# Shaping a nanobody against Selenoprotein M

The target is Selenoprotein M from Neoptera, the group that includes most winged insects. The sequence used may cover only one domain.

Target sequence: MAFKNVIFITLLCTYVAAFTNEDIVSARIESCRGCSLNRLPEVKKFIVEDVPAYDRVEVKYISGAPPELILLGTADNELERLPLSQLNREQCNELLQSKGFPKKNKKSEF

Starting nanobody (VHH): DVQLVESGGGLVQPGGSLRLSCAASESIANFFKVAWYRQGPGEQRELVAVIFNDGYTAYADSVKGRFTISRDNAKNMVYLLMSNLRPEDTAVYYCNRSPTGPWGQGTQVTVSS

Predicted starting complex, target first:
């Protein structure tokens, strides 16, 4: 009966208190500056050339860190941490935009 | 090397209002964000409100609807307008660009009848 389905859905919603894109206020890109990032040229181009075109996104270089996208709430609290190492440049941009960060200064309108 | 100086605190009754000011020693137009934090007696410092470089604002749930953060790039000022103040808003208030400091002296807000 619908009662069991409602209880199950309600418990899943309350137990898995997932954030929504509305909870995301800012983002941080963490990465090393050289070493392993130099082995990821597509991700390096994203960080160096593309990230500056986004509002409310900043880069923090951390020695030895793999490239990651960290989604932040109002209190700079970490909501999600997404690895970038397996993504190409286009996928990095698409991921960031899917989280509510539009890219400024569109240069390719072909 | 950028200094942020808080002012405007004081003693107010519950339900009252105050406007806090955060004066910067250099242009705030290039700041990624500026935020107000507060630390009550025996409490950890917590974020109250933030304004980003694109003008986007966000608030802690405890102050949403009562507090408004704003900025004036021409005056190098960030403001926190606090309305409908409650005793639990009693704290030293700080403005900063980063949650890790360095912190200024802050400005004391005391809400008491």
């Amino acid at each position: 009966m619908a009662f069991k389905n409602v209880i199950f859905i309600t418990l899943l919603c309350t137990y898995v208190a997932a954030f929504t894109n509305e909870d995301i206020v800012s983002a941080r890109i963490e990465s090393c500056r050289g070493c392993s990032l130099n082995r990821l040229p597509e991700v390096k181009k994203f960080i160096v050339e593309d990230v500056p075109a986004y509002d409310r996104v900043e880069v923090k270089y951390i020695s030895g860190a793999p490239p990651e996208l960290i989604l932040l709430g109002t209190a700079d609290n970490e909501l999600e941490r997404l690895p970038l190492s397996q993504l190409n440049r286009e996928q990095c941009n698409e991921l960031l935009q899917s989280k509510g960060f539009p890219k400024k200064n569109k240069k390719s309108e072909f | 090397d950028v200094q942020l100086v808080e002012s405007g605190g004081g003693l107010v009754q519950p339900g009252g209002s105050l406007r806090l000011s955060c004066a910067a020693s250099e242009s705030i137009a290039n700041f990624f964000k500026v935020a107000w934090y507060r630390q009550g007696p025996g409490e950890q410092r917590e974020l109250v409100a933030v304004i980003f470089n694109d003008g986007y604002t966000a608030y802690a749930d405890s102050v949403k609807g009562r507090f408004t953060i704003s900025r004036d790039n021409a005056k190098n000022m960030v403001y926190l307008l606090m309305s409908n103040l409650r005793p639990e808003d009693t704290a030293v208030y700080y403005c900063n660009r980063s949650p890790t400091g360095p912190w200024g002296q802050g400005t004391q807000v005391t809400v008491s009848s």

Residues are numbered sequentially along each chain, without an antibody numbering scheme. All structures and binding effects here come from computation, not from experiments.

The site combines the target's strand residues Val25, Ser26, Val57 and Glu58 with two loop segments, Asp55–Arg56 and Thr74–Asp76. The nanobody meets it mainly through CDR1 and CDR2, helped by framework Leu47. Each step alters the template, meaning the best design so far, and is compared with it. Substitutions are always in the nanobody.

## Step 1: F32I/D54S/A58G

Can three side chains shrink together? Phe32 in CDR1 rests on the target's Arg56, Val57 and Glu58. In CDR2, Asp54 forms a salt bridge with target Arg56 but lies near the like-charged Asp55, while Ala58 touches target Val25 and Thr74.

Result: The predicted effect is strongly negative, and no reliable binding pose emerges. Losing a ring, a charge and a methyl group may remove too much contact.

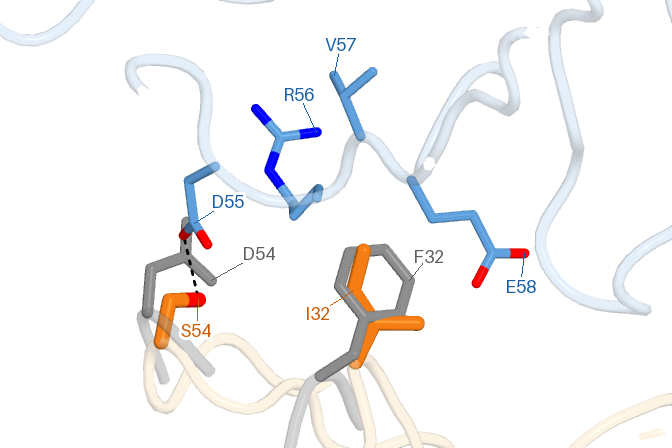
F32I and D54S beside target Asp55, Arg56, Val57 and Glu58, with old side chains gray, new ones orange and target residues blue. Dashes in these pictures mark polar contacts in a single prediction; the discussion ignores those that don't recur across predictions.

## Step 2: F32R/V50A/D54Y

What if the ring at 32 becomes a cation and the acid at 54 becomes a ring? Both original residues contact target Arg56. Val50 in CDR2 only grazes target Thr74.

Result: This is a large predicted loss, with no dependable pose. Arg32 might repel the target's Arg56, although its effect is not isolated.

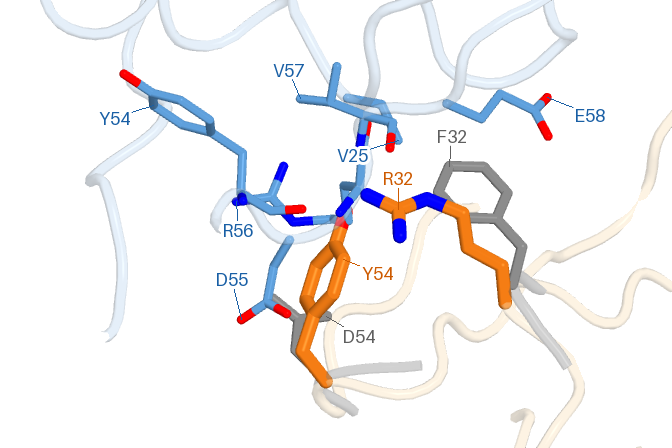
F32R and D54Y near target Asp55, Arg56 and Glu58, overlaid on the template pose.

## Step 3: F32M/Y56V/Y59F

Can other hydrophobic residues do the packing? Phe32 covers target Arg56 through Glu58. In CDR2, Tyr56 lies against target Val25 and Arg56, and Tyr59 brushes Thr74.

Result: The set is predicted to weaken binding sharply, leaving the pose uncertain. Methionine and valine lack the flat faces that probably suit the target's arginine.

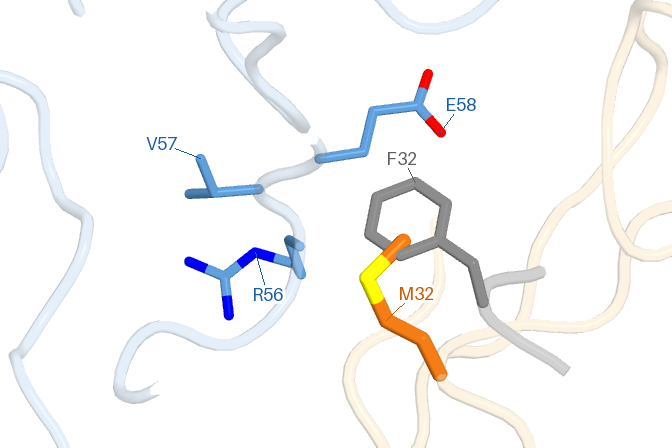
F32M beside target Arg56, Val57 and Glu58.

## Step 4: V50S/F52E/A58T/Y59Q

Would a more polar CDR2 suit the site? Phe52 sits on target Val25, Ser26 and Arg56, and Ala58 meets Val25 and Thr74. Val50 and Tyr59 make only glancing contact with Thr74.

Result: A large predicted loss follows, without a trustworthy pose. Placing glutamate against the target's nonpolar Val25 is one plausible cost.

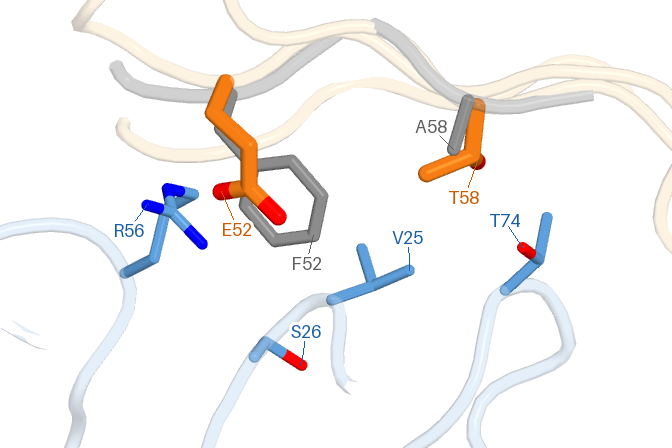
F52E and A58T near target Val25, Ser26, Arg56 and Thr74, overlaid on the template pose.

## Step 5: F32M/F52D/N53S/A58G

What happens when both phenylalanines go? Together they span target Val25, Ser26 and Arg56 through Glu58. Asn53 in CDR2 skims target Asp55 and Arg56, while Ala58 touches Val25 and Thr74.

Result: Binding is predicted to weaken greatly, and no clear pose remains. A short aspartate probably cannot cover the surface that Phe52 does.

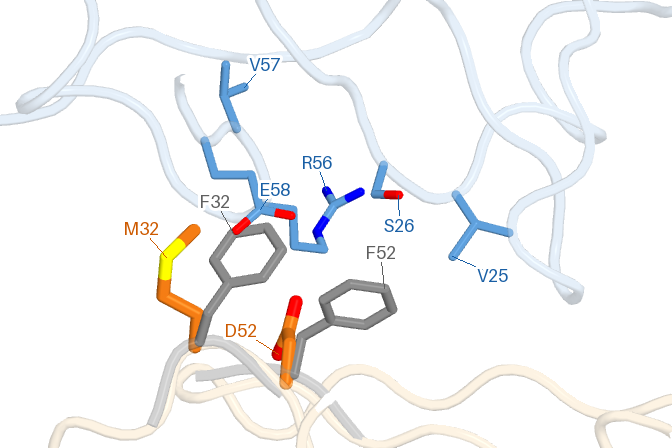
F32M and F52D near target Val25, Ser26 and Arg56, overlaid on the template pose.

## Step 6: F32N/F52E/N53E/A58T

Could acids pair with target Arg56? Phe32 and Phe52 both press against it, Asn53 just reaches it, and Ala58 sits by target Val25.

Result: The predicted effect is heavily negative, with no settled pose. Any attraction may be outweighed by lost packing and by repulsion from the target's Asp55.

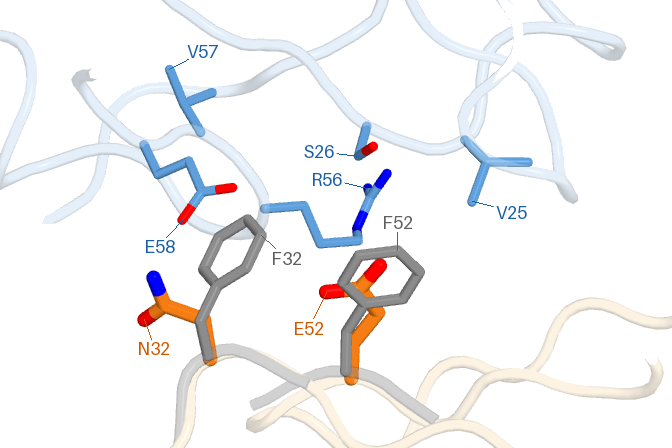
F32N and F52E near target Val25, Arg56 and Glu58, overlaid on the template pose.

## Step 7: Y56D

How does a single acidic substitution fare? The nanobody's Tyr56 leans on target Val25 and Arg56.

Result: This change alone brings a large predicted loss and no credible pose. In this template, the ring's packing seems to be worth more than a possible salt bridge.

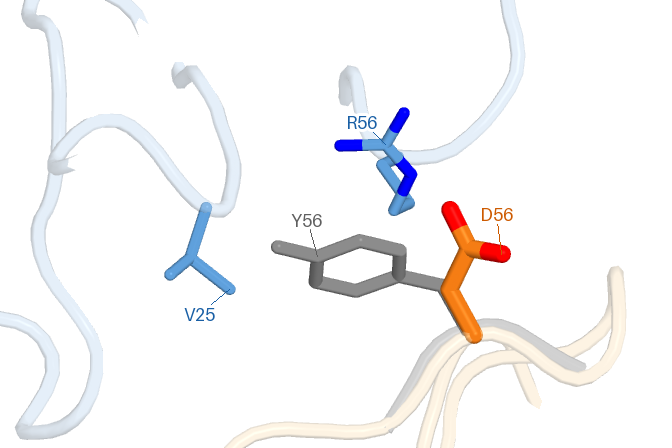
Y56D near target Val25 and Arg56, overlaid on the template pose.

## Step 8: F52L/Y56F/A58L

Can the hydrophobic bulk be redistributed? Phe52, Tyr56 and Ala58 all touch target Val25, and the two rings also contact Arg56.

Result: The trio is predicted to weaken binding severely, and the pose cannot be placed reliably. Shape may matter here as well as hydrophobicity.

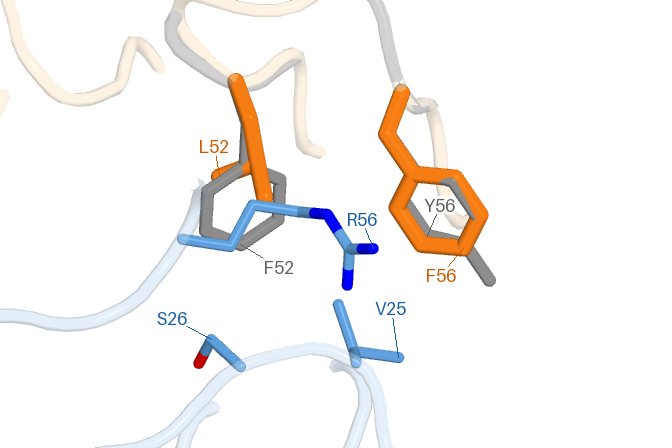
F52L and Y56F near target Val25, Ser26 and Arg56, overlaid on the template pose.

## Step 9: K33N/D54H/Y56I/P99H

What if both salt bridges are replaced? Lys33 in CDR1 pairs with target Asp76, and Asp54 with target Arg56. Tyr56 contacts Val25 and Arg56, while Pro99 in CDR3 grazes Asp76.

Result: The predicted loss is large, with no dependable pose. Removing two charge pairs and the tyrosine ring offers several possible causes.

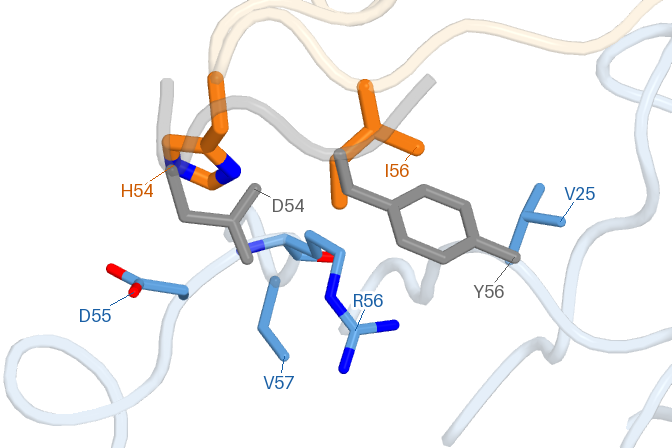
D54H and Y56I beside target Val25, Asp55 and Arg56.

## Step 10: F52L/Y56G/Y59G

Can CDR2 spare three rings? Phe52 and Tyr56 cover target Val25 and Arg56, whereas Tyr59 hardly reaches Thr74.

Result: The predicted effect is strongly negative, and the pose is unresolved. The two glycines may loosen the loop as well as reduce contact.

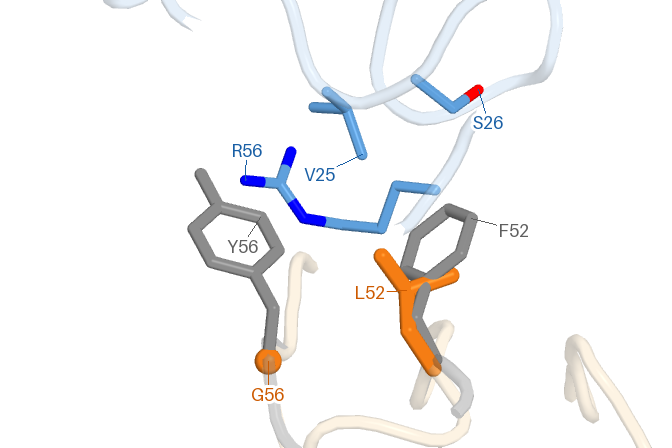
F52L and Y56G near target Val25, Ser26 and Arg56, overlaid on the template pose.

## Step 11: Y56N

Does a neutral amide suit position 56? It replaces the ring lying on target Val25 and Arg56.

Result: Asparagine is predicted to weaken binding greatly, again without a reliable pose. Aspartate's charge is therefore unlikely to be the whole explanation for step 7, and this template appears to rely on the tyrosine.

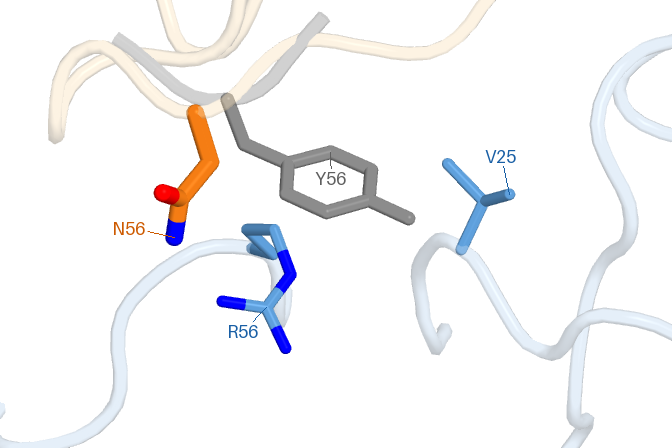
Y56N beside target Val25 and Arg56.

## Step 12: F52Y

What does one added hydroxyl do? Phe52 rests on target Val25, Ser26 and Arg56.

Result: Predicted binding is about unchanged, so the template stays. Tyr52 keeps those contacts and adds a hydrogen bond to target Ser26, while Ala58 loses touch with Thr74. The two changes may offset each other.

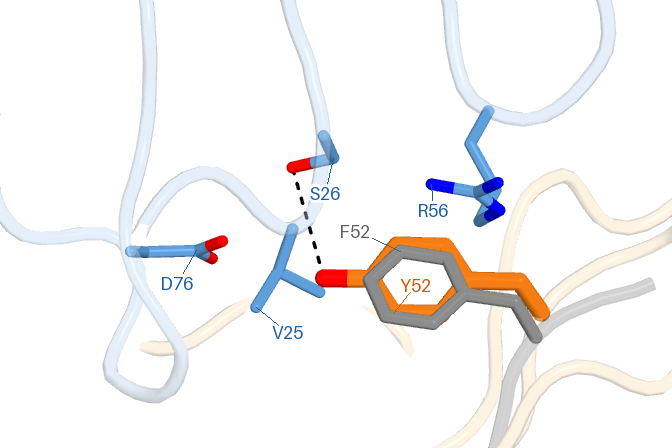
F52Y with target Val25, Ser26, Arg56 and Asp76.

## Step 13: D54S/Y56N/Y59I

How does CDR2 respond to these smaller residues? Asp54 pairs with target Arg56, Tyr56 lies on Arg56 and Val25, and Tyr59 skims Thr74.

Result: This is a large predicted loss with no clear pose. Y56N does similar damage alone, so little can be inferred about its companions.

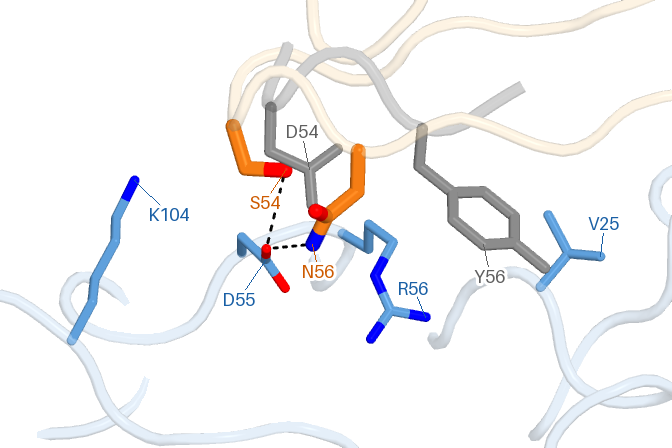
D54S and Y56N beside target Val25, Asp55 and Arg56.

## Step 14: N53K

What does a positive charge do at position 53? Asn53 makes only faint contact with target Asp55 and Arg56.

Result: The predicted effect is strongly positive, and this design becomes the template. Lys53 has no steady target contact, though Pro99 now settles against target Asp76. The contacts do not explain so large a gain. Longer-range attraction to the site's acidic residues is one possibility.

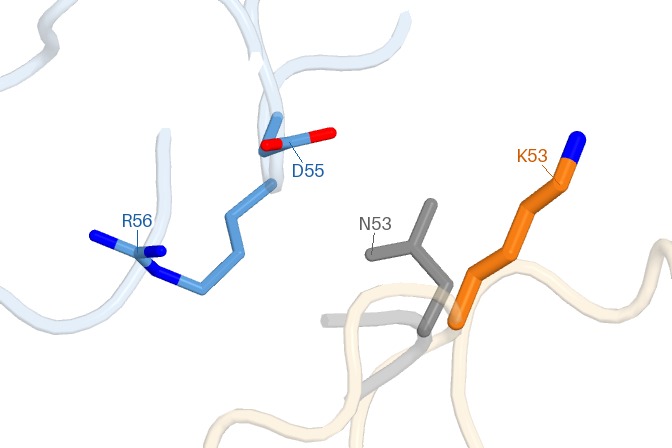
N53K beside target Asp55 and Arg56.

## Step 15: K53R/D54F/A58K/P99Y

Is there room for four larger side chains? Lys53 has no steady partner, and Asp54 still bridges to target Arg56 while sitting against Asp55. Ala58 touches target Val25 and Thr74, and Pro99 meets Asp76.

Result: The set gives a predicted gain, and all four substitutions enter the template. The pose shifts. Arg53 and Phe54 form backbone hydrogen bonds with target Asp55, and Phe54 also lies against Asp55 and Lys104. Lys58 keeps contact with target Val25 and hydrogen-bonds to the backbone of Glu22. Tyr99 covers target Ala75 and Asp76, adding a backbone hydrogen bond to the latter.

Elsewhere, Phe32 reaches target Ser26 and Phe52 reaches Asp55. Leu47 trades Ala75 for Val25, and Tyr56 leaves Val25. Relieved repulsion at Asp55 and broader packing may outweigh the lost salt bridge, but no single substitution can be credited.

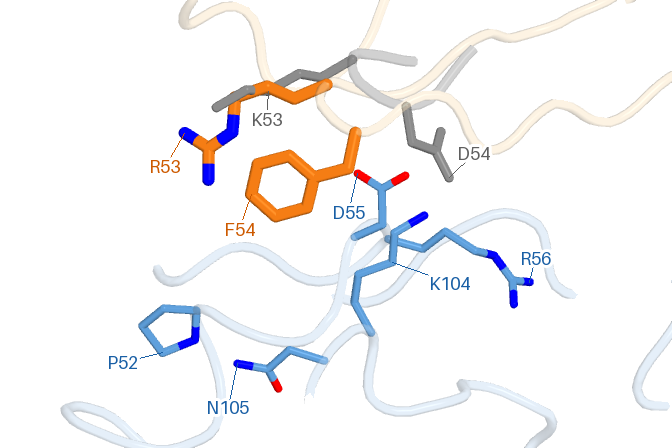
D54F and K53R beside target Asp55, Arg56 and Lys104.

## Step 16: F52R/F54W/Y56L/S98D

Can the rings around target Asp55 be exchanged? Phe52, Phe54 and Tyr56 all contact it, with Phe52 also covering Val25, Ser26 and Arg56. Ser98 in CDR3 grazes target Asp76.

Result: Binding is predicted to weaken sharply, with no trustworthy pose. Arg52 near target Arg56 and Asp98 near target Asp76 could both introduce repulsion.

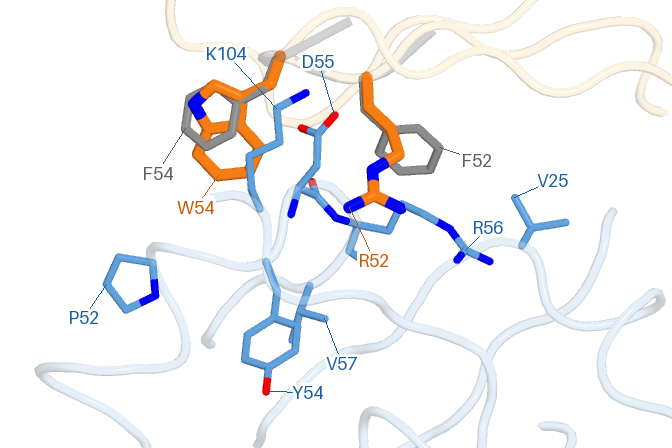
F52R and F54W near target Val25, Asp55, Arg56 and Lys104, overlaid on the template pose.

## Step 17: V34I/Y56S/S98K

What about serine at 56, with changes in CDR1 and CDR3? Tyr56 contacts target Asp55 and Arg56, making a backbone hydrogen bond to Asp55. Val34 has no steady target contact, and Ser98 brushes Asp76.

Result: The combination is predicted to strengthen binding and becomes the template. Ser56 keeps the tyrosine's contacts and adds a side-chain hydrogen bond to target Asp55. Ile34 still has no steady partner, and Lys98 only skims Asp76. Lys58 moves its hydrogen bond from the backbone of target Glu22 to that of Ile24. Two like-charge pairs also appear: Lys58 near target Arg56, and framework Asp61 near target Glu22.

The ring at 56 may be dispensable now that the shifted pose has taken it off Val25, although serine's own contribution is not isolated.

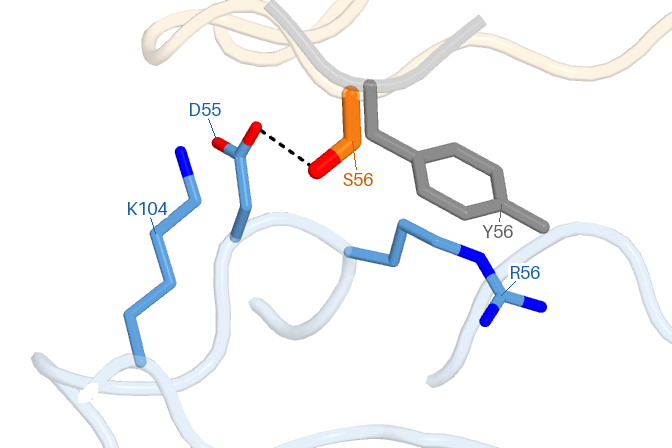
Y56S beside target Asp55, Arg56 and Lys104.

## The final design

The step 17 design is the best overall, with a confidently modelled interface and a large predicted gain over the start. It carries V34I/N53R/D54F/Y56S/A58K/S98K/P99Y.

Final sequence: DVQLVESGGGLVQPGGSLRLSCAASESIANFFKIAWYRQGPGEQRELVAVIFRFGSTKYADSVKGRFTISRDNAKNMVYLLMSNLRPEDTAVYYCNRKYTGPWGQGTQVTVSS

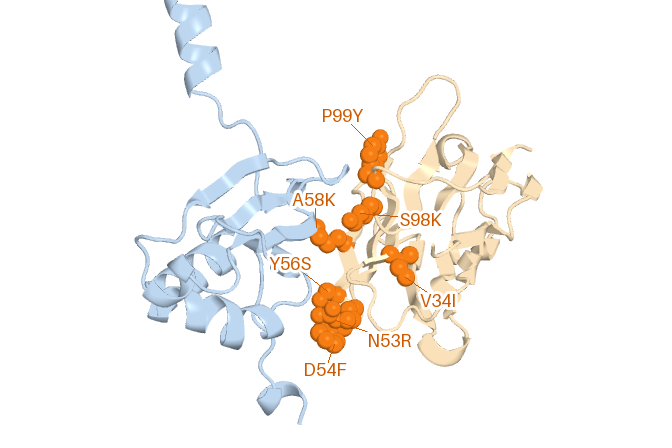
The final complex, with the target pale blue, the nanobody pale orange and side chains that differ from the start as orange spheres.

## What this target wants from a binder

The predictions favor aromatic rings at nanobody positions 32 and 52, covering target Val25, Ser26 and Arg56 through Glu58. Tyrosine does about as well as phenylalanine at 52. Every variant that removes either ring is a large predicted loss, though always with other substitutions present.

Around target Asp55, they favor Phe54, a small hydroxyl side chain at 56, and backbone hydrogen bonds from positions 54 through 56. A basic residue at 53 also appears helpful, with lysine giving the only isolated gain. At target Asp76, the favored design has a salt bridge from Lys33 and packing from Tyr99. Leu47 and Lys58 cover target Val25.

The predictions argue against stripping rings from the central patch or replacing them with charges. They also caution against treating any position in isolation: the starting template does not tolerate aspartate or asparagine in place of Tyr56, yet the shifted interface accommodates serine.